# Side-chain replacements in a minibinder for a YbaB/EbfC protein

The target, a YbaB/EbfC family nucleoid-associated protein from Flavobacteriaceae, posed a problem of mixed chemistry. Its site combined flexible methionines and other nonpolar side chains with charged and amide groups, spread over helices and loops. A binder had to cover the greasy surface without stranding polar groups away from water.

Target sequence: MFGDFMGMMGKLKETQQKIEETKKRLDTVTLSEESADKLIHITITANREIKSIEINDELLKDKEQLEDYLVLYVNKAIAQATKVNETELGAVAKEGMPNIPGMDMFK

Starting binder, 65 residues with two helices: EKEEEKSEREKRKEIMKLAIKFMKKIIEELAELAEESEDEEKREELKMLKAMLAMMAKIIKLILQ

In silico complex, binder last:
């Protein structure tokens, strides 16, 4: 009982540290989304922080087109960042805590 | 991103939030049982279970942030 507890607490502490380290590393992981016509380019971190939005002057000519491109590609950038974020954190958590409720979805 | 994948992600987050709520309730029960226990060995066992659940809940919170 006591030996199992110390071993499990140690593994949980290591897992917590790896999660925190991974979250910090994901701040430096840069992802990009770009339209096929290259009129918009978005740079985002894997922690969902948008670093830049670059817009070609062609989009400035049509307000509705600009708004549609922004909605589409900002959401795509967030989805890409979220997928990377959840994959990285899920892998660390699965290694250290294999029976967490909700973690079965990462299998 | 497909709507089905977004819905599954939202369900995972809700399951994890519910797990944290449930763990907090179990932690409260373990603390109460430990204070009521006259057996020192049982009291220490309950405190160990409480500490493990608290750490697991903290890790799940970090993932949800």
């Amino acid at each position: 009982m006591f030996g199992d507890f110390m071993g499990m607490m140690g593994k949980l502490k290591e897992t917590q540290q790896k999660i925190e380290e991974t979250k910090k590393r994901l701040d430096t992981v840069t992802l990009s989304e770009e339209s096929a016509d290259k009129l918009i380019h978005i740079t985002i971190t894997a922690n969902r922080e948008i670093k830049s939005i670059e817009i070609n002057d062609e989009l400035l000519k049509d307000k509705e087109q600009l708004e549609d491109y922004l909605v589409l590609y900002v959401n795509k950038a967030i989805a890409q960042a979220t997928k990377v974020n959840e994959t990285e954190l899920g892998a660390v958590a699965k290694e250290g805590m294999p029976n967490i409720p909700g973690m079965d979805m990462f299998k | 991103e497909k709507e089905e994948e977004k819905s599954e992600r939202e369900k995972r987050k809700e399951i994890m939030k519910l797990a944290i709520k449930f763990m907090k309730k179990i932690i409260e029960e373990l603390a109460e049982l430990a204070e009521e226990s006259e057996d020192e060995e049982k009291r220490e066992e309950l405190k160990m279970l409480k500490a493990m659940l608290a750490m697991m809940a903290k890790i799940i919170k970090l993932i949800l942030q």

All structures and outcomes were computed, with binding judged by a model's scoring of the interface rather than by experiment. Each candidate was made from, and compared with, the best design so far, called the incumbent.

## Candidate 1: M48E, M52I

On the binder's second helix, Met48 lay against target Phe2 and Phe5, and Met52 against Phe5, Met8 and Met9. Replacing both was predicted to stabilize the complex, and this candidate became the incumbent. Glu48 kept Phe5, Ile52 exchanged Met9 for Phe2, and binder Met56 gained target Pro98. The more rigid isoleucine may have suited the aromatic patch, though neither replacement was tested alone.

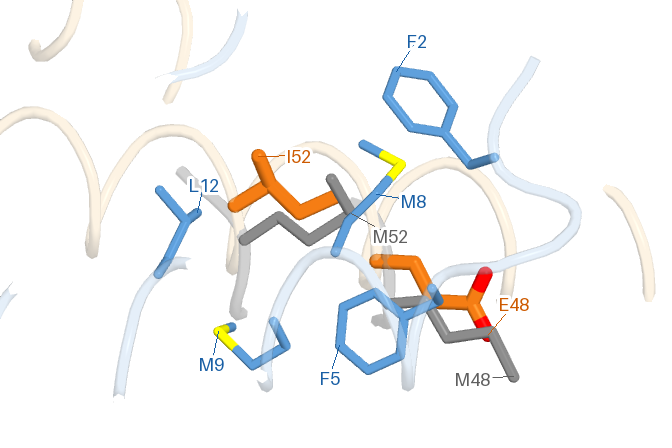
M52I and M48E beside target Phe2, Phe5 and Met8, with old side chains gray, new ones orange and target residues blue. Here and below, any dashes link polar atoms that lie close in one sampled model; the text counts only contacts that most of the models share.

## Candidate 2: E48P, I52V

Binder Glu48 touched target Phe5, while Ile52 touched Phe2, Phe5 and Met8. The candidate was far inferior by the score. Pro48 retained Phe5, and Val52 traded Phe2 for Met9. Proline probably distorted the helix, and the shorter valine may have added to the cost.

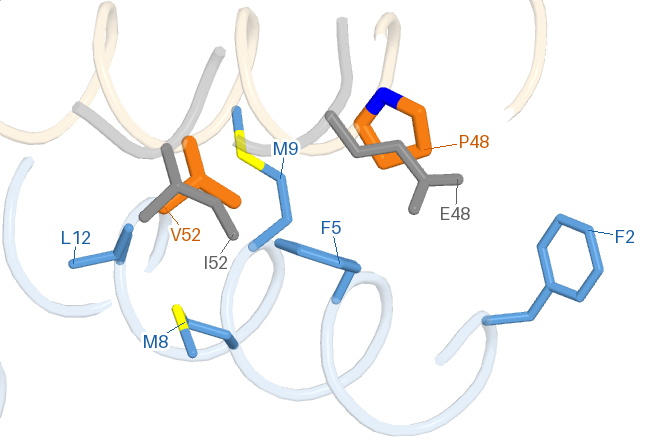
I52V and E48P near target Phe2, Phe5, Met8 and Met9.

## Candidate 3: K13D, E48D

Lys13, on the binder's first helix, grazed target Glu86, and Glu48 rested on target Phe5. The pair of replacements was expected to reduce affinity. Asp48 held Phe5, but Asp13 had no lasting partner. Aspartate's poor helix propensity, or added negative charge near Glu86, could have been responsible.

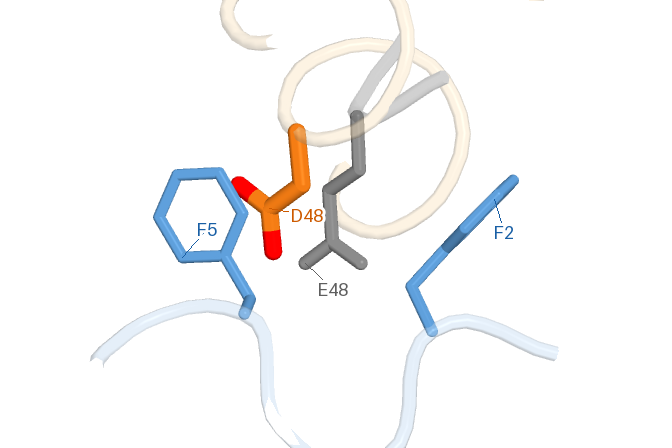
E48D beside target Phe2 and Phe5.

## Candidate 4: R12H, K58R

Binder Arg12 brushed target Glu86 and Met105, and Lys58 leaned on target Gln16. The replacements were predicted to be neutral, so the incumbent stayed. His12 lost touch and Arg58 only skimmed Gln16, while a new salt bridge from binder Lys13 to Glu86 perhaps compensated.

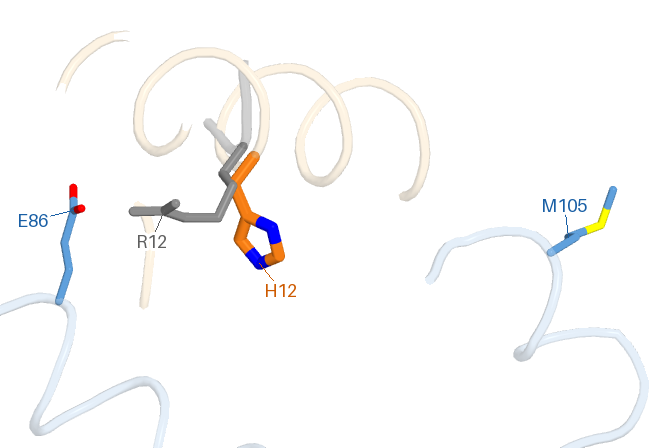
R12H near target Glu86 and Met105.

## Candidate 5: I52M, I59L

Binder Ile52 met target Phe2, Phe5 and Met8, and Ile59 sat among target Leu12, Thr15, Gln16 and Met97. These replacements were predicted to weaken binding greatly. Met52 swapped Phe2 for Met9. Leu59 added Ile19, but binder Met56 lost Met97 and Lys58 lost Gln16. Shape apparently mattered beyond hydrophobicity at one or both positions.

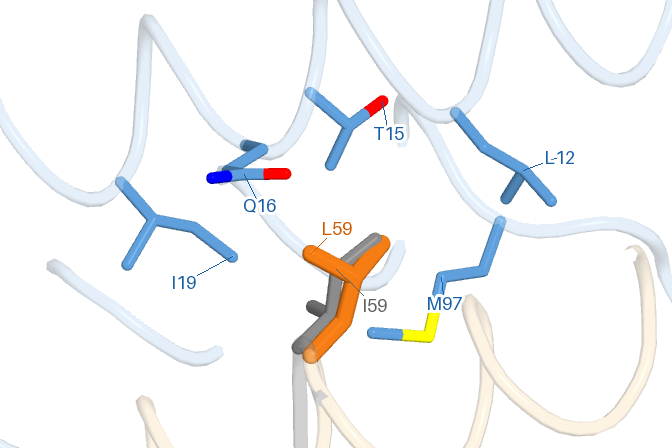
I59L among target Leu12, Thr15, Gln16, Ile19 and Met97.

## Candidate 6: E48L, I59D

Binder Glu48 contacted target Phe5, and Ile59 occupied the pocket by target Leu12 and Met97. The change was predicted to destabilize the complex severely. No reliable binding arrangement emerged, plausibly because burying aspartate's charge in a largely nonpolar pocket is costly.

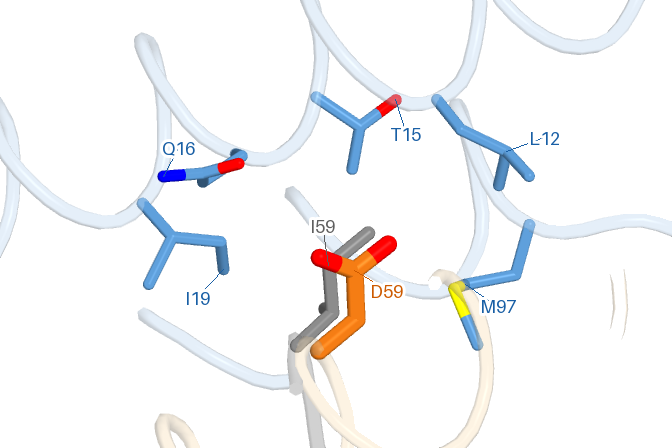
I59D, laid onto the incumbent's pose, with target Leu12, Thr15, Gln16 and Met97.

## Candidate 7: E48N, L49F, Q65E

Binder Glu48 and Leu49 touched target Phe5 and Phe2, respectively, and the terminal Gln65 grazed target Lys23 and Arg48. By the score, this candidate was level with the incumbent, which was retained. Asn48 kept Phe5, Phe49 had no stable contact, and Glu65 formed a backbone hydrogen bond to Arg48. These positions seemed tolerant, although opposing effects could have cancelled.

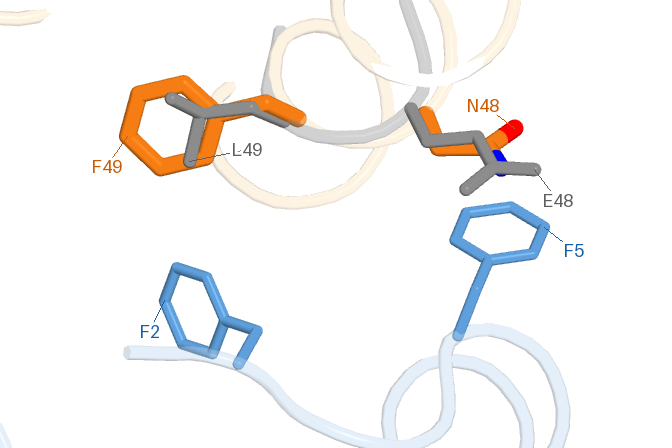
E48N and L49F beside target Phe2 and Phe5.

## Candidate 8: R9E, M56Q

Binder Arg9 formed a salt bridge with target Glu86, and Met56 touched target Leu12, Met97, Pro98 and Ile100. Affinity was expected to stay about the same, and neither replacement was kept. Glu9 put like charge near Glu86, while Gln56 retained every partner except Pro98. New contacts elsewhere, including binder Ile15 with target Met105, may have offset the repulsion.

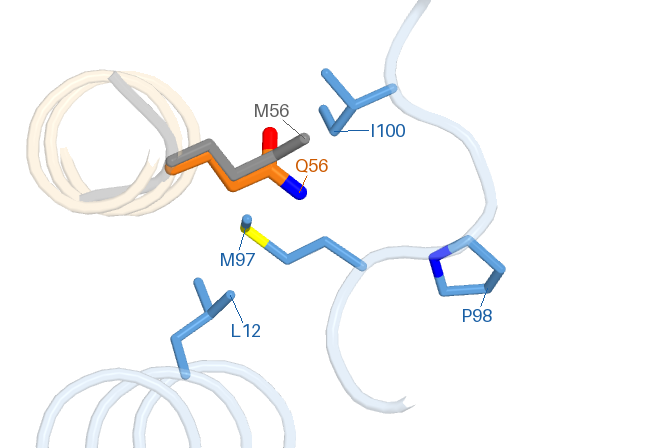
M56Q among target Leu12, Met97, Pro98 and Ile100.

## Candidate 9: K58S, I59F

Binder Lys58 and Ile59 shared target Gln16, with Ile59 also reaching Leu12, Thr15 and Met97. The replacements were predicted to be strongly deleterious, and the binder could not be placed with confidence. Phenylalanine was probably too bulky for the pocket, though serine could also have loosened the helix.

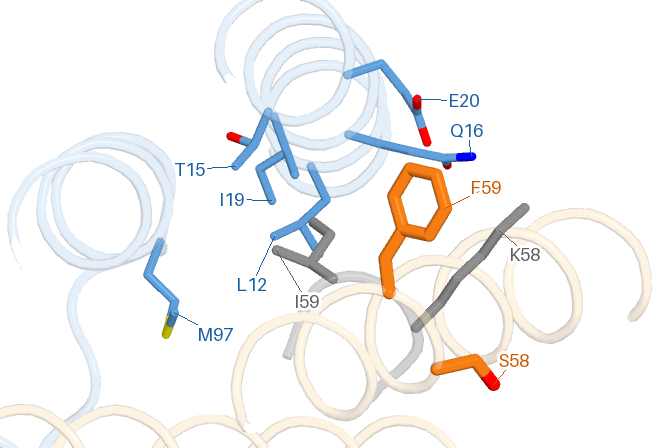
I59F and K58S near target Leu12, Thr15, Gln16 and Met97.

## Candidate 10: K2R, I52P, I60T

Binder Lys2 lay near the like-charged target Lys76, Ile52 covered the patch around target Phe5, and Ile60 brushed target Met97. A large reduction in affinity was expected. The model found no dependable pose. Proline in mid-helix, unable to donate a backbone hydrogen bond, was the likeliest cause.

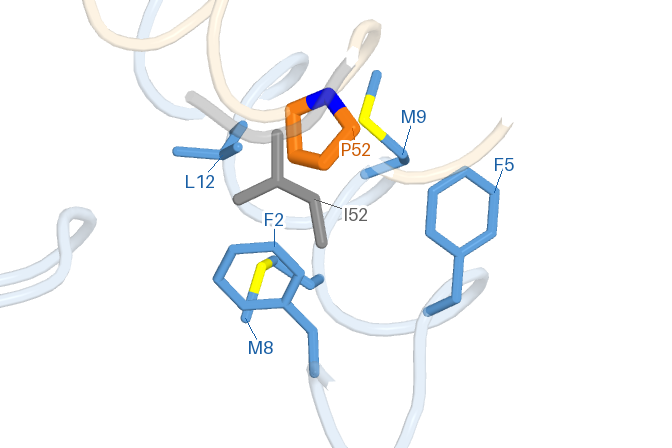
I52P beside target Phe2, Phe5 and Met8.

## Candidate 11: M56Y, I59A

Binder Met56 and Ile59 both pressed against target Leu12 and Met97. Replacing them was predicted to weaken binding sharply and left the binder's placement uncertain. Alanine may have underfilled the pocket, or tyrosine may have crowded its edge.

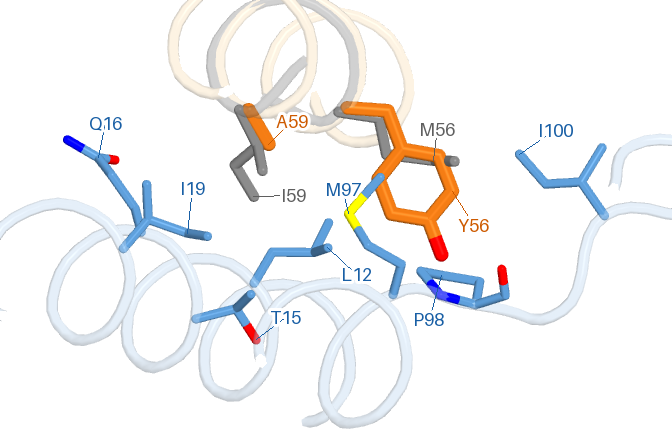
M56Y and I59A, laid onto the incumbent's pose, with target Leu12, Gln16, Met97 and Ile100.

## Candidate 12: R9H, M55F

Binder Arg9 paired with target Glu86, and Met55 stretched across target Met9, Leu12 and Lys13. The candidate was inferior by the score. His9 touched target Thr82 and hydrogen-bonded to Glu86, while Phe55 added Gln16. The contacts offered no clear explanation, though a rigid ring may have fitted less well than methionine.

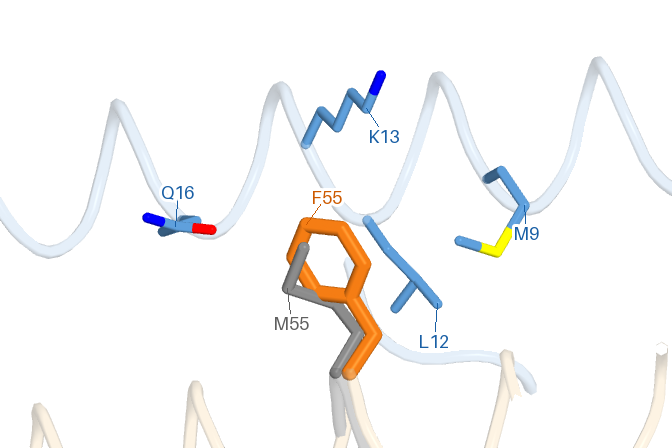
M55F against target Met9, Leu12, Lys13 and Gln16.

## Candidate 13: L49K, K58E

Binder Leu49 touched target Phe2, and Lys58 touched target Gln16. The predicted effect was neutral, leaving the incumbent in place. Lys49 made no consistent contact and Glu58 scarcely reached Gln16, suggesting that neither original contact contributed much.

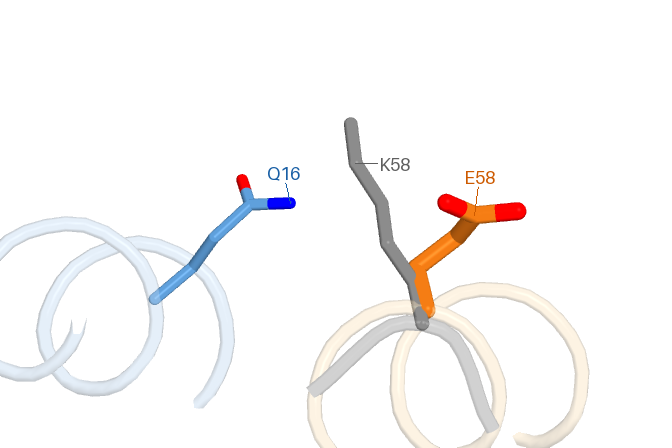
K58E beside target Gln16.

## Candidate 14: R9H, R12F, M23L

On the binder's first helix, Arg9 bridged to target Glu86, Arg12 grazed Glu86 and Met105, and Met23 had no regular partner. Together the replacements were expected to enhance affinity, and all were carried into a new incumbent.

His9 again met Thr82 and hydrogen-bonded to Glu86, Phe12 settled against Glu86, and Leu23 reached target Ile100. Binder Ile15 and Ala19 gained Met105. Better nonpolar coverage of the target's C-terminal loop plausibly helped. The presence of R9H here also cast suspicion on M55F in candidate 12.

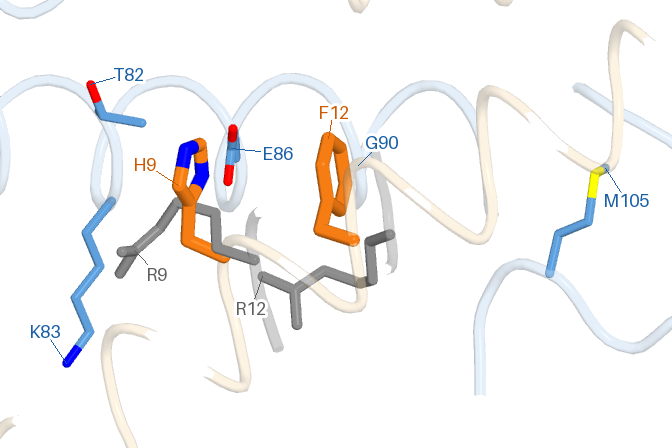
R9H and R12F near target Thr82, Glu86 and Met105.

## Candidate 15: F12L, M55L, Q65E

Binder Phe12 rested on target Glu86, Met55 spanned target Met9, Leu12, Lys13 and Gln16, and Gln65 brushed target Lys23. The set was predicted to destabilize the complex greatly. Leu12 of the binder shifted to Met105, Leu55 lost Gln16, and Glu65 still brushed Lys23. Binder Ala19 and Leu23 lost their loop contacts. Since Q65E had appeared in a neutral candidate, the leucines were the likelier causes.

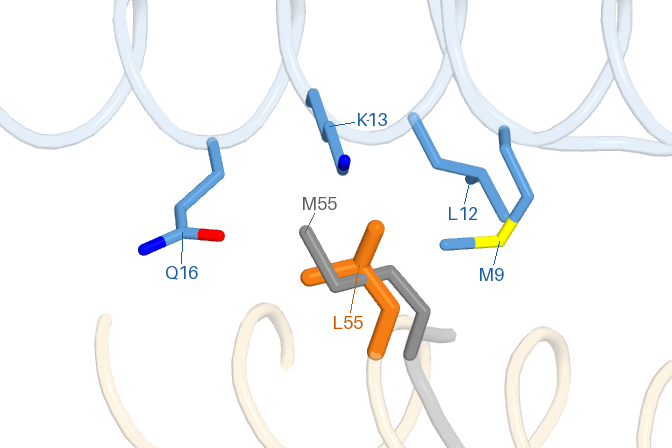
M55L against target Met9, Leu12, Lys13 and Gln16.

## Candidate 16: F12M, L49F

Binder Phe12 contacted target Glu86, and Leu49 contacted target Phe2. By the score, the result was far inferior. Phe49 kept Phe2, but Met12 only grazed Glu86, and binder Ala19 and Leu23 again let go of the loop. L49F had seemed tolerated in candidate 7, which pointed to the missing ring at position 12.

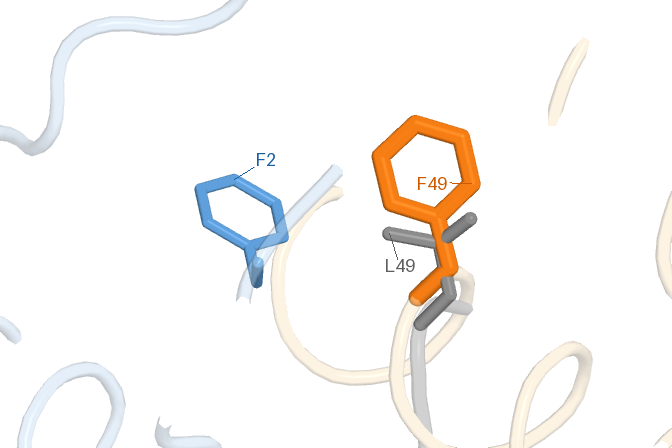
L49F beside target Phe2.

## Candidate 17: L23E, E45P, M56W

Binder Leu23 touched target Ile100, Glu45 had no persistent partner, and Met56 met target Leu12, Met97 and Pro98. The combination was predicted to be highly deleterious. Glu23 merely skimmed target Met103, Pro45 reached Met1, and Trp56 added Ala93 and Gly96, while the first helix lost contacts with Met105 and Phe106. Charge or bulk may have displaced the loop, and proline may have strained the second helix.

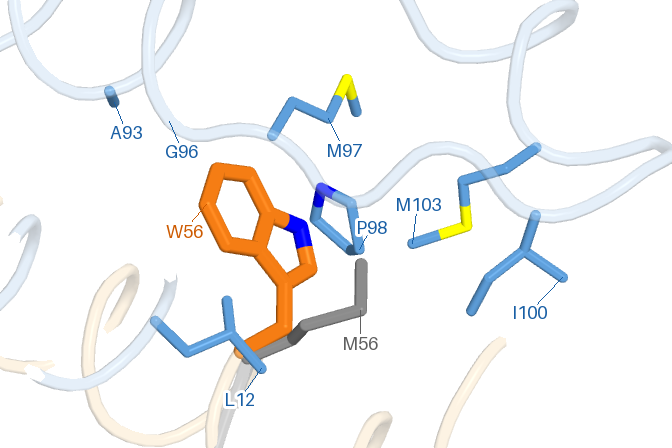
M56W among target Leu12, Ala93, Gly96, Met97 and Pro98.

## Candidate 18: K13Q, M56Q

Binder Lys13 lacked a steady partner, and Met56 lay against target Leu12, Met97 and Pro98. The replacements were predicted to strengthen binding, and both were kept. Gln13 grazed target Glu86, and Gln56 exchanged Pro98 for Ile100. Binder Phe12 and Ile15 gained target Phe106, although Ala19 and Leu23 lost their loop contacts. The loop may have settled more favorably, but neither replacement could be credited alone.

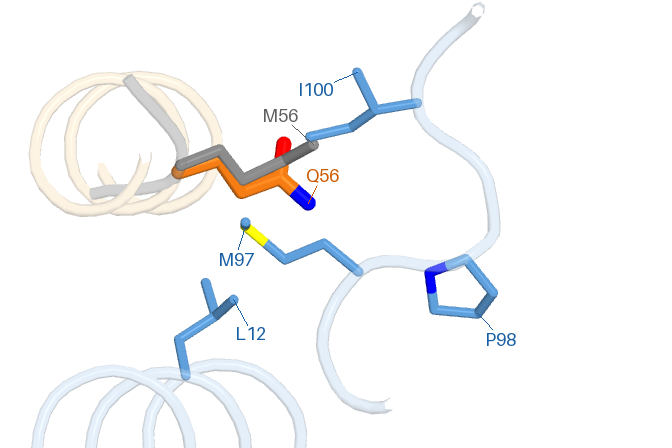
M56Q among target Leu12, Met97, Pro98 and Ile100.

## The resulting design

Candidate 18 was the overall best, far superior to the start by the score, and its interface was confidently predicted. It carried R9H, R12F, K13Q, M23L, M48E, M52I and M56Q.

Final sequence: EKEEEKSEHEKFQEIMKLAIKFLKKIIEELAELAEESEDEEKREELKELKAILAMQAKIIKLILQ

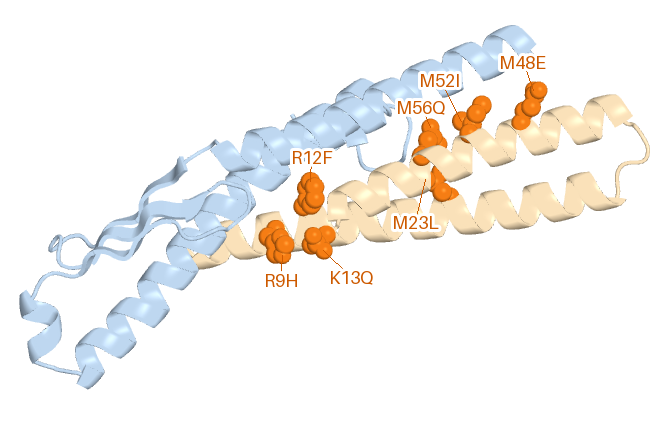
The whole final complex, with the target pale blue, the binder pale orange and side chains that differ from the start as orange spheres.

## What the predictions favored

On the binder's second helix, the predictions favored closely fitted nonpolar side chains along the target's N-terminal helix: isoleucine at 52 against Phe5 and Met8, flexible methionine at 55 across Met9 and Leu12, and isoleucine at 59 between Leu12 and Met97. Every candidate that altered Ile59 scored far worse, though each carried another replacement too. Binder Leu62 and Ile63 extended this face to target Ile19 but were never varied. Position 56 accepted a slender methionine or glutamine.

On the first helix, the favored combination placed a hydrogen-bonding histidine at 9 by target Glu86, an aromatic ring at 12 against Glu86 and Phe106, and nonpolar residues at 15 and 16 against the C-terminal loop. Binder positions 49, 58 and 65 appeared more permissive.

The predictions argued against proline in the second helix, aromatic bulk at 55 or 56, loss of the ring at 12, and changes of size, shape or charge at 59.